# Design review: a nanobody against an Alphaproteobacteria lysozyme

Target, lysozyme from Alphaproteobacteria (possibly one domain of it): MIVSEEGLEFLVEEEGKEYKAYPDPGPSGYPWTIGVGHTGADVYPGLVWTDEQIREALINDAAVAGSIVNGHVTVPLTQSQFDALVSFVFNIGQGIPGQRDGFVWLRSGYHSTMLRKLNAGDYKGAADEFPKWANPPLPGLIRRRAKEREMFLRGIV

Starting nanobody, numbered sequentially like the target: EVQLQASGGGLVQAGGSLRLSCAASGSTVSFDIMAWYRQSPGKERELVAKSILGQASYADSVKGRFTISNDAAKNTVDLQMNSLKPEDTAVYYCNARGFRRPGGEVLREEVWGQGTQVTVSS

Folding the sequences together gives this model.
């Protein structure tokens, strides 16, 4: 599956768009961000992107998130469910055992509860995991997880 | 402060063409998602065409006949309407949404244009 136009619109709405690289508001100031939620070693203070660079990066980043979903989810997904998971993975990442919790991996080395419930066919149980991923509990992050859960549940069958 | 001005409507014969234009007036803000909606008498407003960062999509009823395009130099979004039918008769509205993140929170802006009447006679 690939992210829909509605899924790309949701990413723009939730990540915002900036031409100029900006730091994380947290104490470390990292990671630096540009475009539509793009981070990485290619982002540094003073970097400026064009509209074309922003669009290309968004499409590529959404495709990477989509490939993670396609590679680890073993049950059928509706387009709305796929788009919700892409948004989640785009924001949270897939995780790294021993280092960072994410959609696939927890620091513990286990799969996330969301992924395990989803692959067991428990769609509603997986949907209820979205609100648990609002740490720190920023109002904007809480709202985003609620919107992702709502989008995921729109695809009920 | 920022306003959208929709223009280009009018009366046209079935099979004809019109080009609608939507231009910002006042302070110019880069908009990330632009759309055209229409509302026929007795119906709810419906999405006709959308541009998400320059990527176009269309309602099934207008596919192959309508084209949305951006002109960055003029800061406009246009709707080229070809092969018009009587059922395309409606008031057409443009919409623009911008999403900025200067301080770590997303600043959301949404602006609607005034409607422009399109009437297609048979």
């Amino acid at each position: 599956m690939i992210v829909s136009e509605e899924g790309l619109e949701f990413l723009v709405e939730e990540e915002g768009k900036e031409y100029k690289a900006y730091p994380d508001p947290g104490p470390s100031g990292y990671p630096w961000t540009i475009g539509v939620g793009h981070t990485g070693a290619d982002v540094y203070p003073g970097l400026v992107w064009t509209d074309e660079q922003i669009r290309e990066a968004l499409i590529n980043d959404a495709a990477v998130a989509g490939s993670i979903v396609n590679g680890h989810v073993t049950v059928p997904l509706t387009q709305s469910q796929f788009d919700a998971l892409v948004s989640f993975v785009f924001n949270i990442g897939q995780g790294i055992p021993g280092q960072r919790d994410g959609f696939v991996w927890l620091r513990s080395g286990y799969h996330s509860t969301m992924l395990r419930k989803l692959n067991a066919g428990d769609y509603k149980g997986a949907a209820d995991e979205f609100p648990k991923w609002a740490n720190p509990p920023l109002p904007g992050l809480i709202r985003r997880r609620a919107k992702e859960r709502e989008m995921f549940l729109r695809g009920i069958v | 402060e920022v306003q959208l001005q929709a223009s280009g409507g009018g009366l046209v014969q079935a099979g004809g063409s019109l080009r609608l234009s939507c231009a910002a007036s006042g302070s110019t803000v880069s908009f990330d998602i632009m759309a055209w909606y229409r509302q026929s008498p007795g119906k709810e407003r419906e999405l006709v065409a959308k541009s998400i960062l320059g990527q176009a999509s269309y309602a099934d009823s207008v596919k192959g006949r309508f084209t949305i395009s951006n002109d960055a130099a003029k800061n406009t979004v246009d709707l080229q309407m070809n092969s018009l039918k009587p059922e395309d008769t409606a008031v057409y509205y443009c919409n623009a949404r911008g999403f900025r993140r200067p301080g770590g929170e997303v600043l959301r802006e949404e602006v609607w244009g005034q409607g422009t009447q399109v009437t297609v006679s048979s």

Every structure and binding effect described here was computed, not measured.

## CDR1 and the target's K17–Y19 loop

The first variant was S30K/D32Y/R100F. In the starting design, which served as the template, S30 hydrogen-bonded to target Y19, D32 formed a salt bridge with target K17, and R100 lay against target E18. Once these changes were made, the predicted interaction was severely undermined. No reliable pose emerged. Placing a lysine near target K17 while removing its acidic partner may have hurt, but the three changes could not be separated.

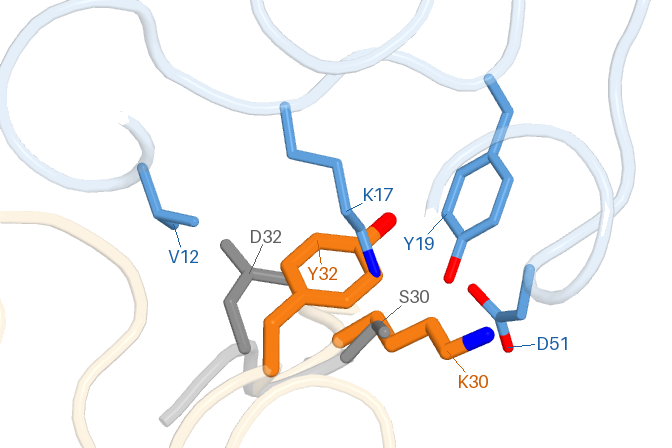
S30K and D32Y laid onto the template's pose near target K17 and Y19, with old side chains gray, new ones orange and target residues blue. Throughout, dashed lines are the polar contacts of just the one model drawn; the text counts only contacts that most of the models share.

S30G changed only the serine bonded to target Y19. Following this change, the modelled complex was much less stable. Its geometry was uncertain, but glycine has no hydroxyl and loosens the backbone, and either could have weakened CDR1's hold.

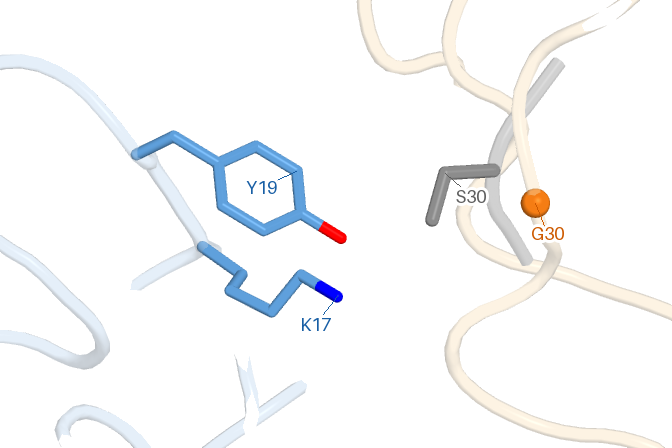
S30G laid onto the template's pose beside target K17 and Y19.

## CDR2 and CDR3 along the target's E5–E18 stretch

F99V replaced a CDR3 ring that rested on target V12 and E13, at a position whose backbone hydrogen-bonded to that of target K17. For this binder, the change was predicted to hinder binding greatly. The variant could not be placed with confidence. Valine was probably too short to cover the same surface, and its branching may have disturbed the backbone pairing.

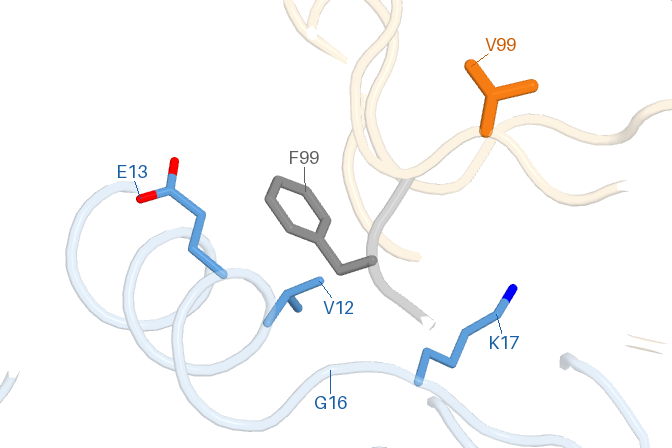
F99V laid onto the template's pose near target V12, E13, G16 and K17.

I52L/L53V/R100S touched both loops. I52 had packed against target E5 and E9, and R100 against target E18. L53 had contacted target V12 and K17, with a hydrogen bond from its backbone to target R55. The computed outcome was a loss of binding. With three changes and no dependable pose, the cause remained open.

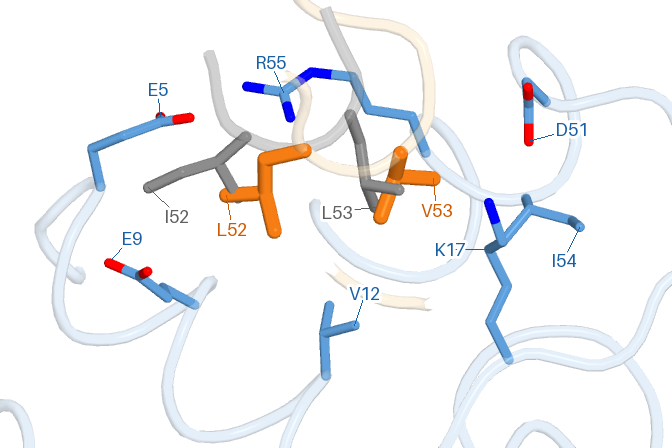
I52L and L53V with target E5, E9, V12, K17 and R55.

L53F altered only the leucine lying against target V12 and K17. With phenylalanine swapped in, the nanobody ended up a weaker binder in the prediction. Its placement was unresolved. Since both side chains are hydrophobic, the site seemed sensitive to size or shape.

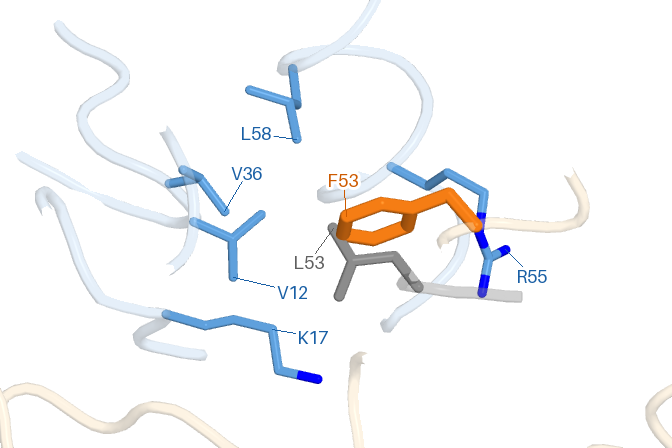
L53F among target V12, K17, V36, R55 and L58.

The F99I/R100K variant altered the ring on target V12 and E13 and the arginine on target E18. It was predicted to be far weaker than the template. No trustworthy pose was found. Isoleucine, like valine, is a branched substitute without the ring's flat face, although the lysine could also have been responsible.

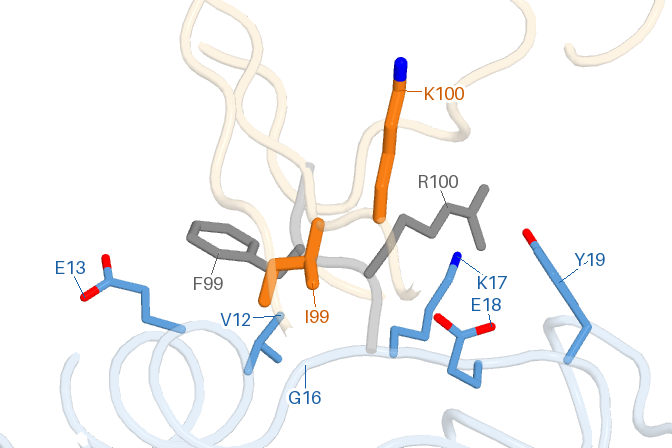
F99I and R100K laid onto the template's pose near target V12, E13, K17 and E18.

S57H/V106N/R108K changed three contacting residues. S57 had hydrogen-bonded to target E5, and V106 had rested on target G16. R108 had bonded to the backbone of target E13 and paired with target E14, though it sat near the like charges of target R143 and K147. Once these changes were made, the computed interaction was badly undermined. The model settled on no clear arrangement. Lysine keeps the charge but offers fewer hydrogen bonds than arginine, one of several possible causes.

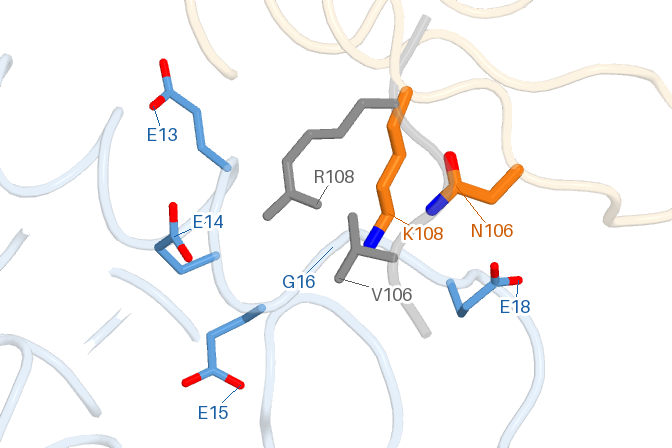
V106N and R108K laid onto the template's pose along target E13, E14, E15 and G16.

D32G/P102E replaced the aspartate paired with target K17 and a proline that only grazed target E18. Following these changes, the complex was predicted to be less stable. The pose was uncertain. Glycine could not keep the salt bridge, and the glutamate may have been repelled by target E18, but neither was tested alone.

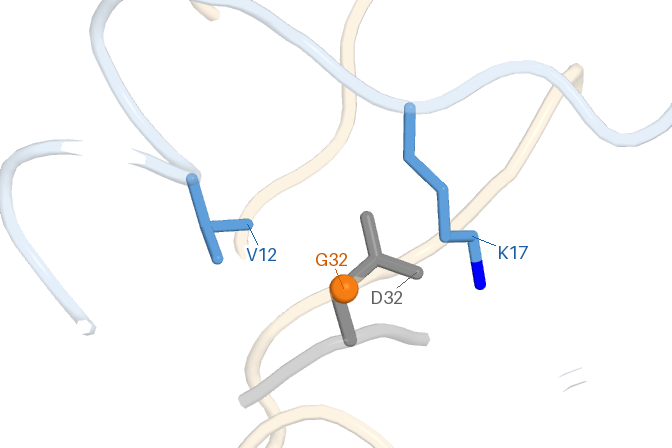
D32G beside target V12 and K17.

R100K was then tried by itself, at the arginine lying against target E18. For this binder, it sharply hindered predicted binding. No credible pose resulted. Positive charge alone was apparently insufficient, and arginine's flat guanidinium group may have mattered, though the original contact did not explain so large an effect. Losing this arginine could have contributed in all three earlier variants that replaced it.

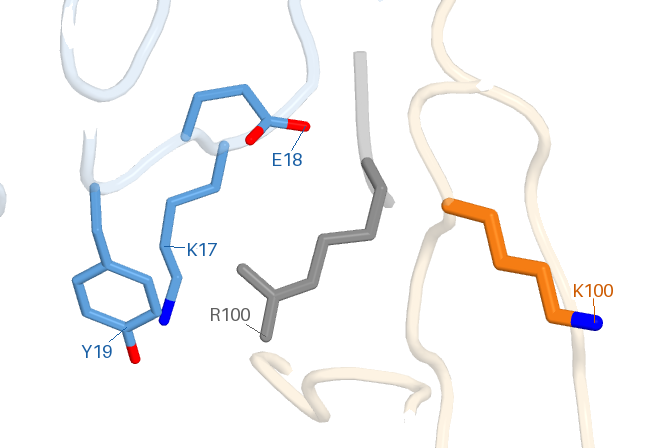
R100K laid onto the template's pose near target K17, E18 and Y19.

S57D replaced the CDR2 serine that hydrogen-bonded to target E5. The predicted outcome was a large loss of binding. The variant had no well-defined placement. It probably traded a hydrogen-bond donor for repulsion between two carboxylates.

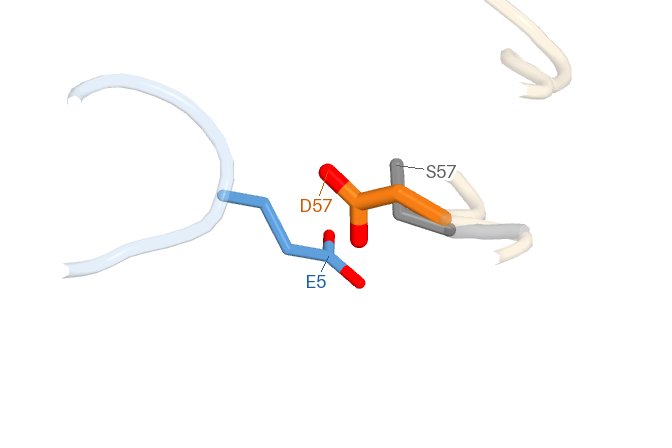
S57D laid onto the template's pose beside target E5.

## The CDR2 patch and the CDR3 tip

I52L/G104Y changed the isoleucine on target E5 and E9 and a CDR3 glycine that had no consistent target contact. With both swapped in, the nanobody ended up a stronger predicted binder, and this variant became the template.

L52 packed against target L8, E9 and V12. Y104 reached target P25 and L138 and hydrogen-bonded to the backbone of target G26. Elsewhere, binder D32 gained contact with target V12 as binder L53 lost it, and binder E105 bonded to the backbone of target G140. Binder R101 lost its salt bridge with target E15, while R108 was no longer close to target R143. Added hydrophobic packing likely helped, but neither change could be credited alone. The result also suggested that I52L had not been the main liability in I52L/L53V/R100S.

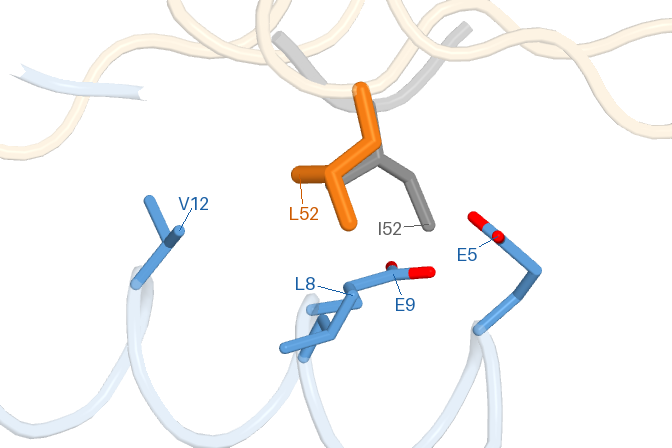
I52L against target E5, L8, E9 and V12.

The S57H/V106Q variant was built from this template, in which S57 only brushed target E5 and V106 rested on target G16. It was by far the weaker binder in the calculation. No firm pose was obtained. Like S57H/V106N/R108K, it combined a histidine at 57 with an amide at 106, suggesting that at least one was poorly tolerated even with R108 intact.

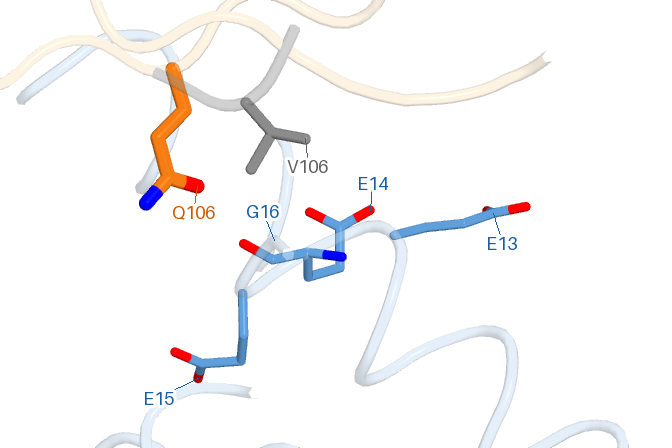
V106Q near target E13, E14, E15 and G16.

Q55L changed a CDR2 glutamine that lay against target E5. Once it was made, the predicted interaction was greatly strengthened, and the change joined the template. Binder L55 packed against target R55 and I59 instead. Leucine probably suited the nonpolar surface offered by that isoleucine and the arginine's hydrocarbon stem. As a lone change, it could be credited with the gain.

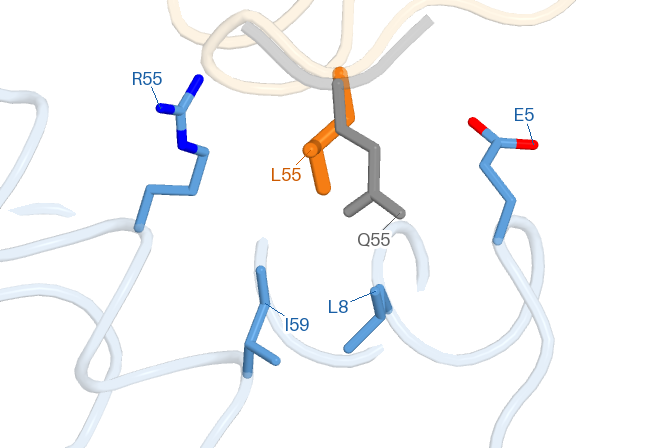
Binder change Q55L with target E5, L8, R55 and I59.

S57T/P102R/E109L altered a serine in marginal contact with target E5, a proline in marginal contact with target E18, and a glutamate without a lasting target contact. Following these changes, the modelled complex was more stable, and all three were carried forward.

T57 packed against target E5, R102 formed a salt bridge with target E18, and L109 still made no regular contact. Binder R101 regained its salt bridge with target E15 and packed against target E18, while losing a bond to the backbone of target E14. Binder R108 added packing on target E13. Adding a positive charge and removing a negative one plausibly suited this glutamate-rich surface, though the individual contributions were unknown.

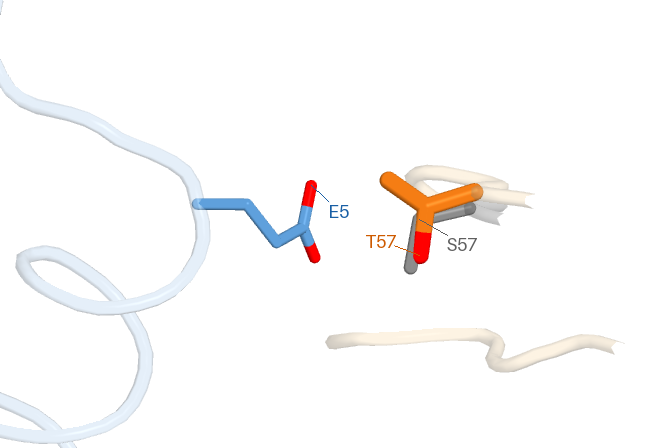
S57T beside target E5.

L53R replaced the leucine that now packed against target R55. For this binder, the change was predicted to hinder binding severely, and it was not kept. The pose could not be established. Arginine would have brought positive charge near target R55 and K17 and, like phenylalanine, may have fitted poorly in leucine's space.

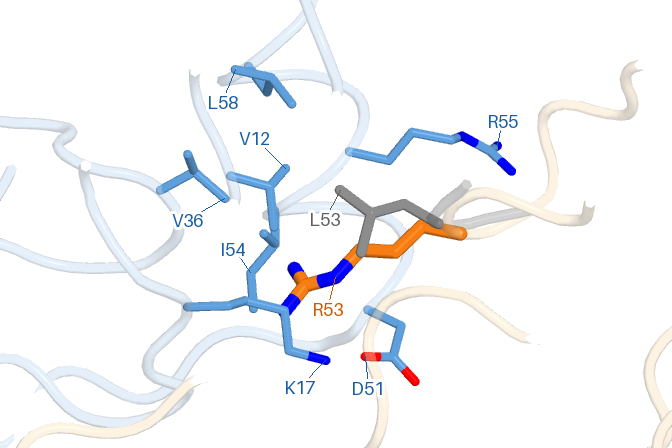
L53R laid onto the template's pose near target V12, K17, D51, R55 and L58.

## What this target wants

The best design carried I52L/Q55L/S57T/P102R/G104Y/E109L. It had a confidently modelled interface and was predicted to bind far better than the start.

Its sequence: EVQLQASGGGLVQAGGSLRLSCAASGSTVSFDIMAWYRQSPGKERELVAKSLLGLATYADSVKGRFTISNDAAKNTVDLQMNSLKPEDTAVYYCNARGFRRRGYEVLRLEVWGQGTQVTVSS

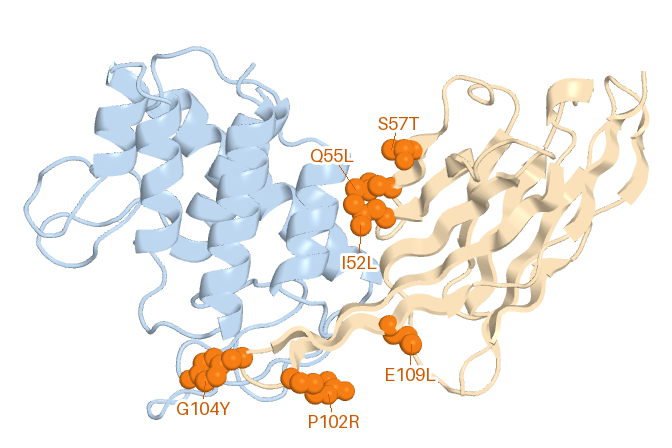
The whole final complex, with the target pale blue, the binder pale orange and side chains that differ from the start as orange spheres.

The predictions favored basic side chains facing the target's glutamates. Binder K50 paired with target E9, R97 with E9 and E13, R108 with E14, R101 with E15, and R102 with E18. Position 100, which finally bonded to the backbone of target K17, preferred arginine even over lysine. Acidic residues sat opposite the target's positive charges, binder D32 at K17 and binder E105 at R143.

In CDR2, the predictions favored leucines at 52, 53 and 55, covering target L8, V12, R55 and I59, with the clearest gain coming from Q55L. In CDR3, they favored F99 over target V12 and E13, and Y104 against target P25 and L138, although the tyrosine was never tested alone. Small hydroxyl side chains suited position 30 at target Y19 and position 57 at target E5.

On their own, glycine at 30, phenylalanine or arginine at 53, aspartate at 57, valine at 99 and lysine at 100 each weakened predicted binding and are best avoided. Replacing D32, putting glutamate at 102, or combining histidine at 57 with an amide at 106 was also disfavored, but only in variants with several changes.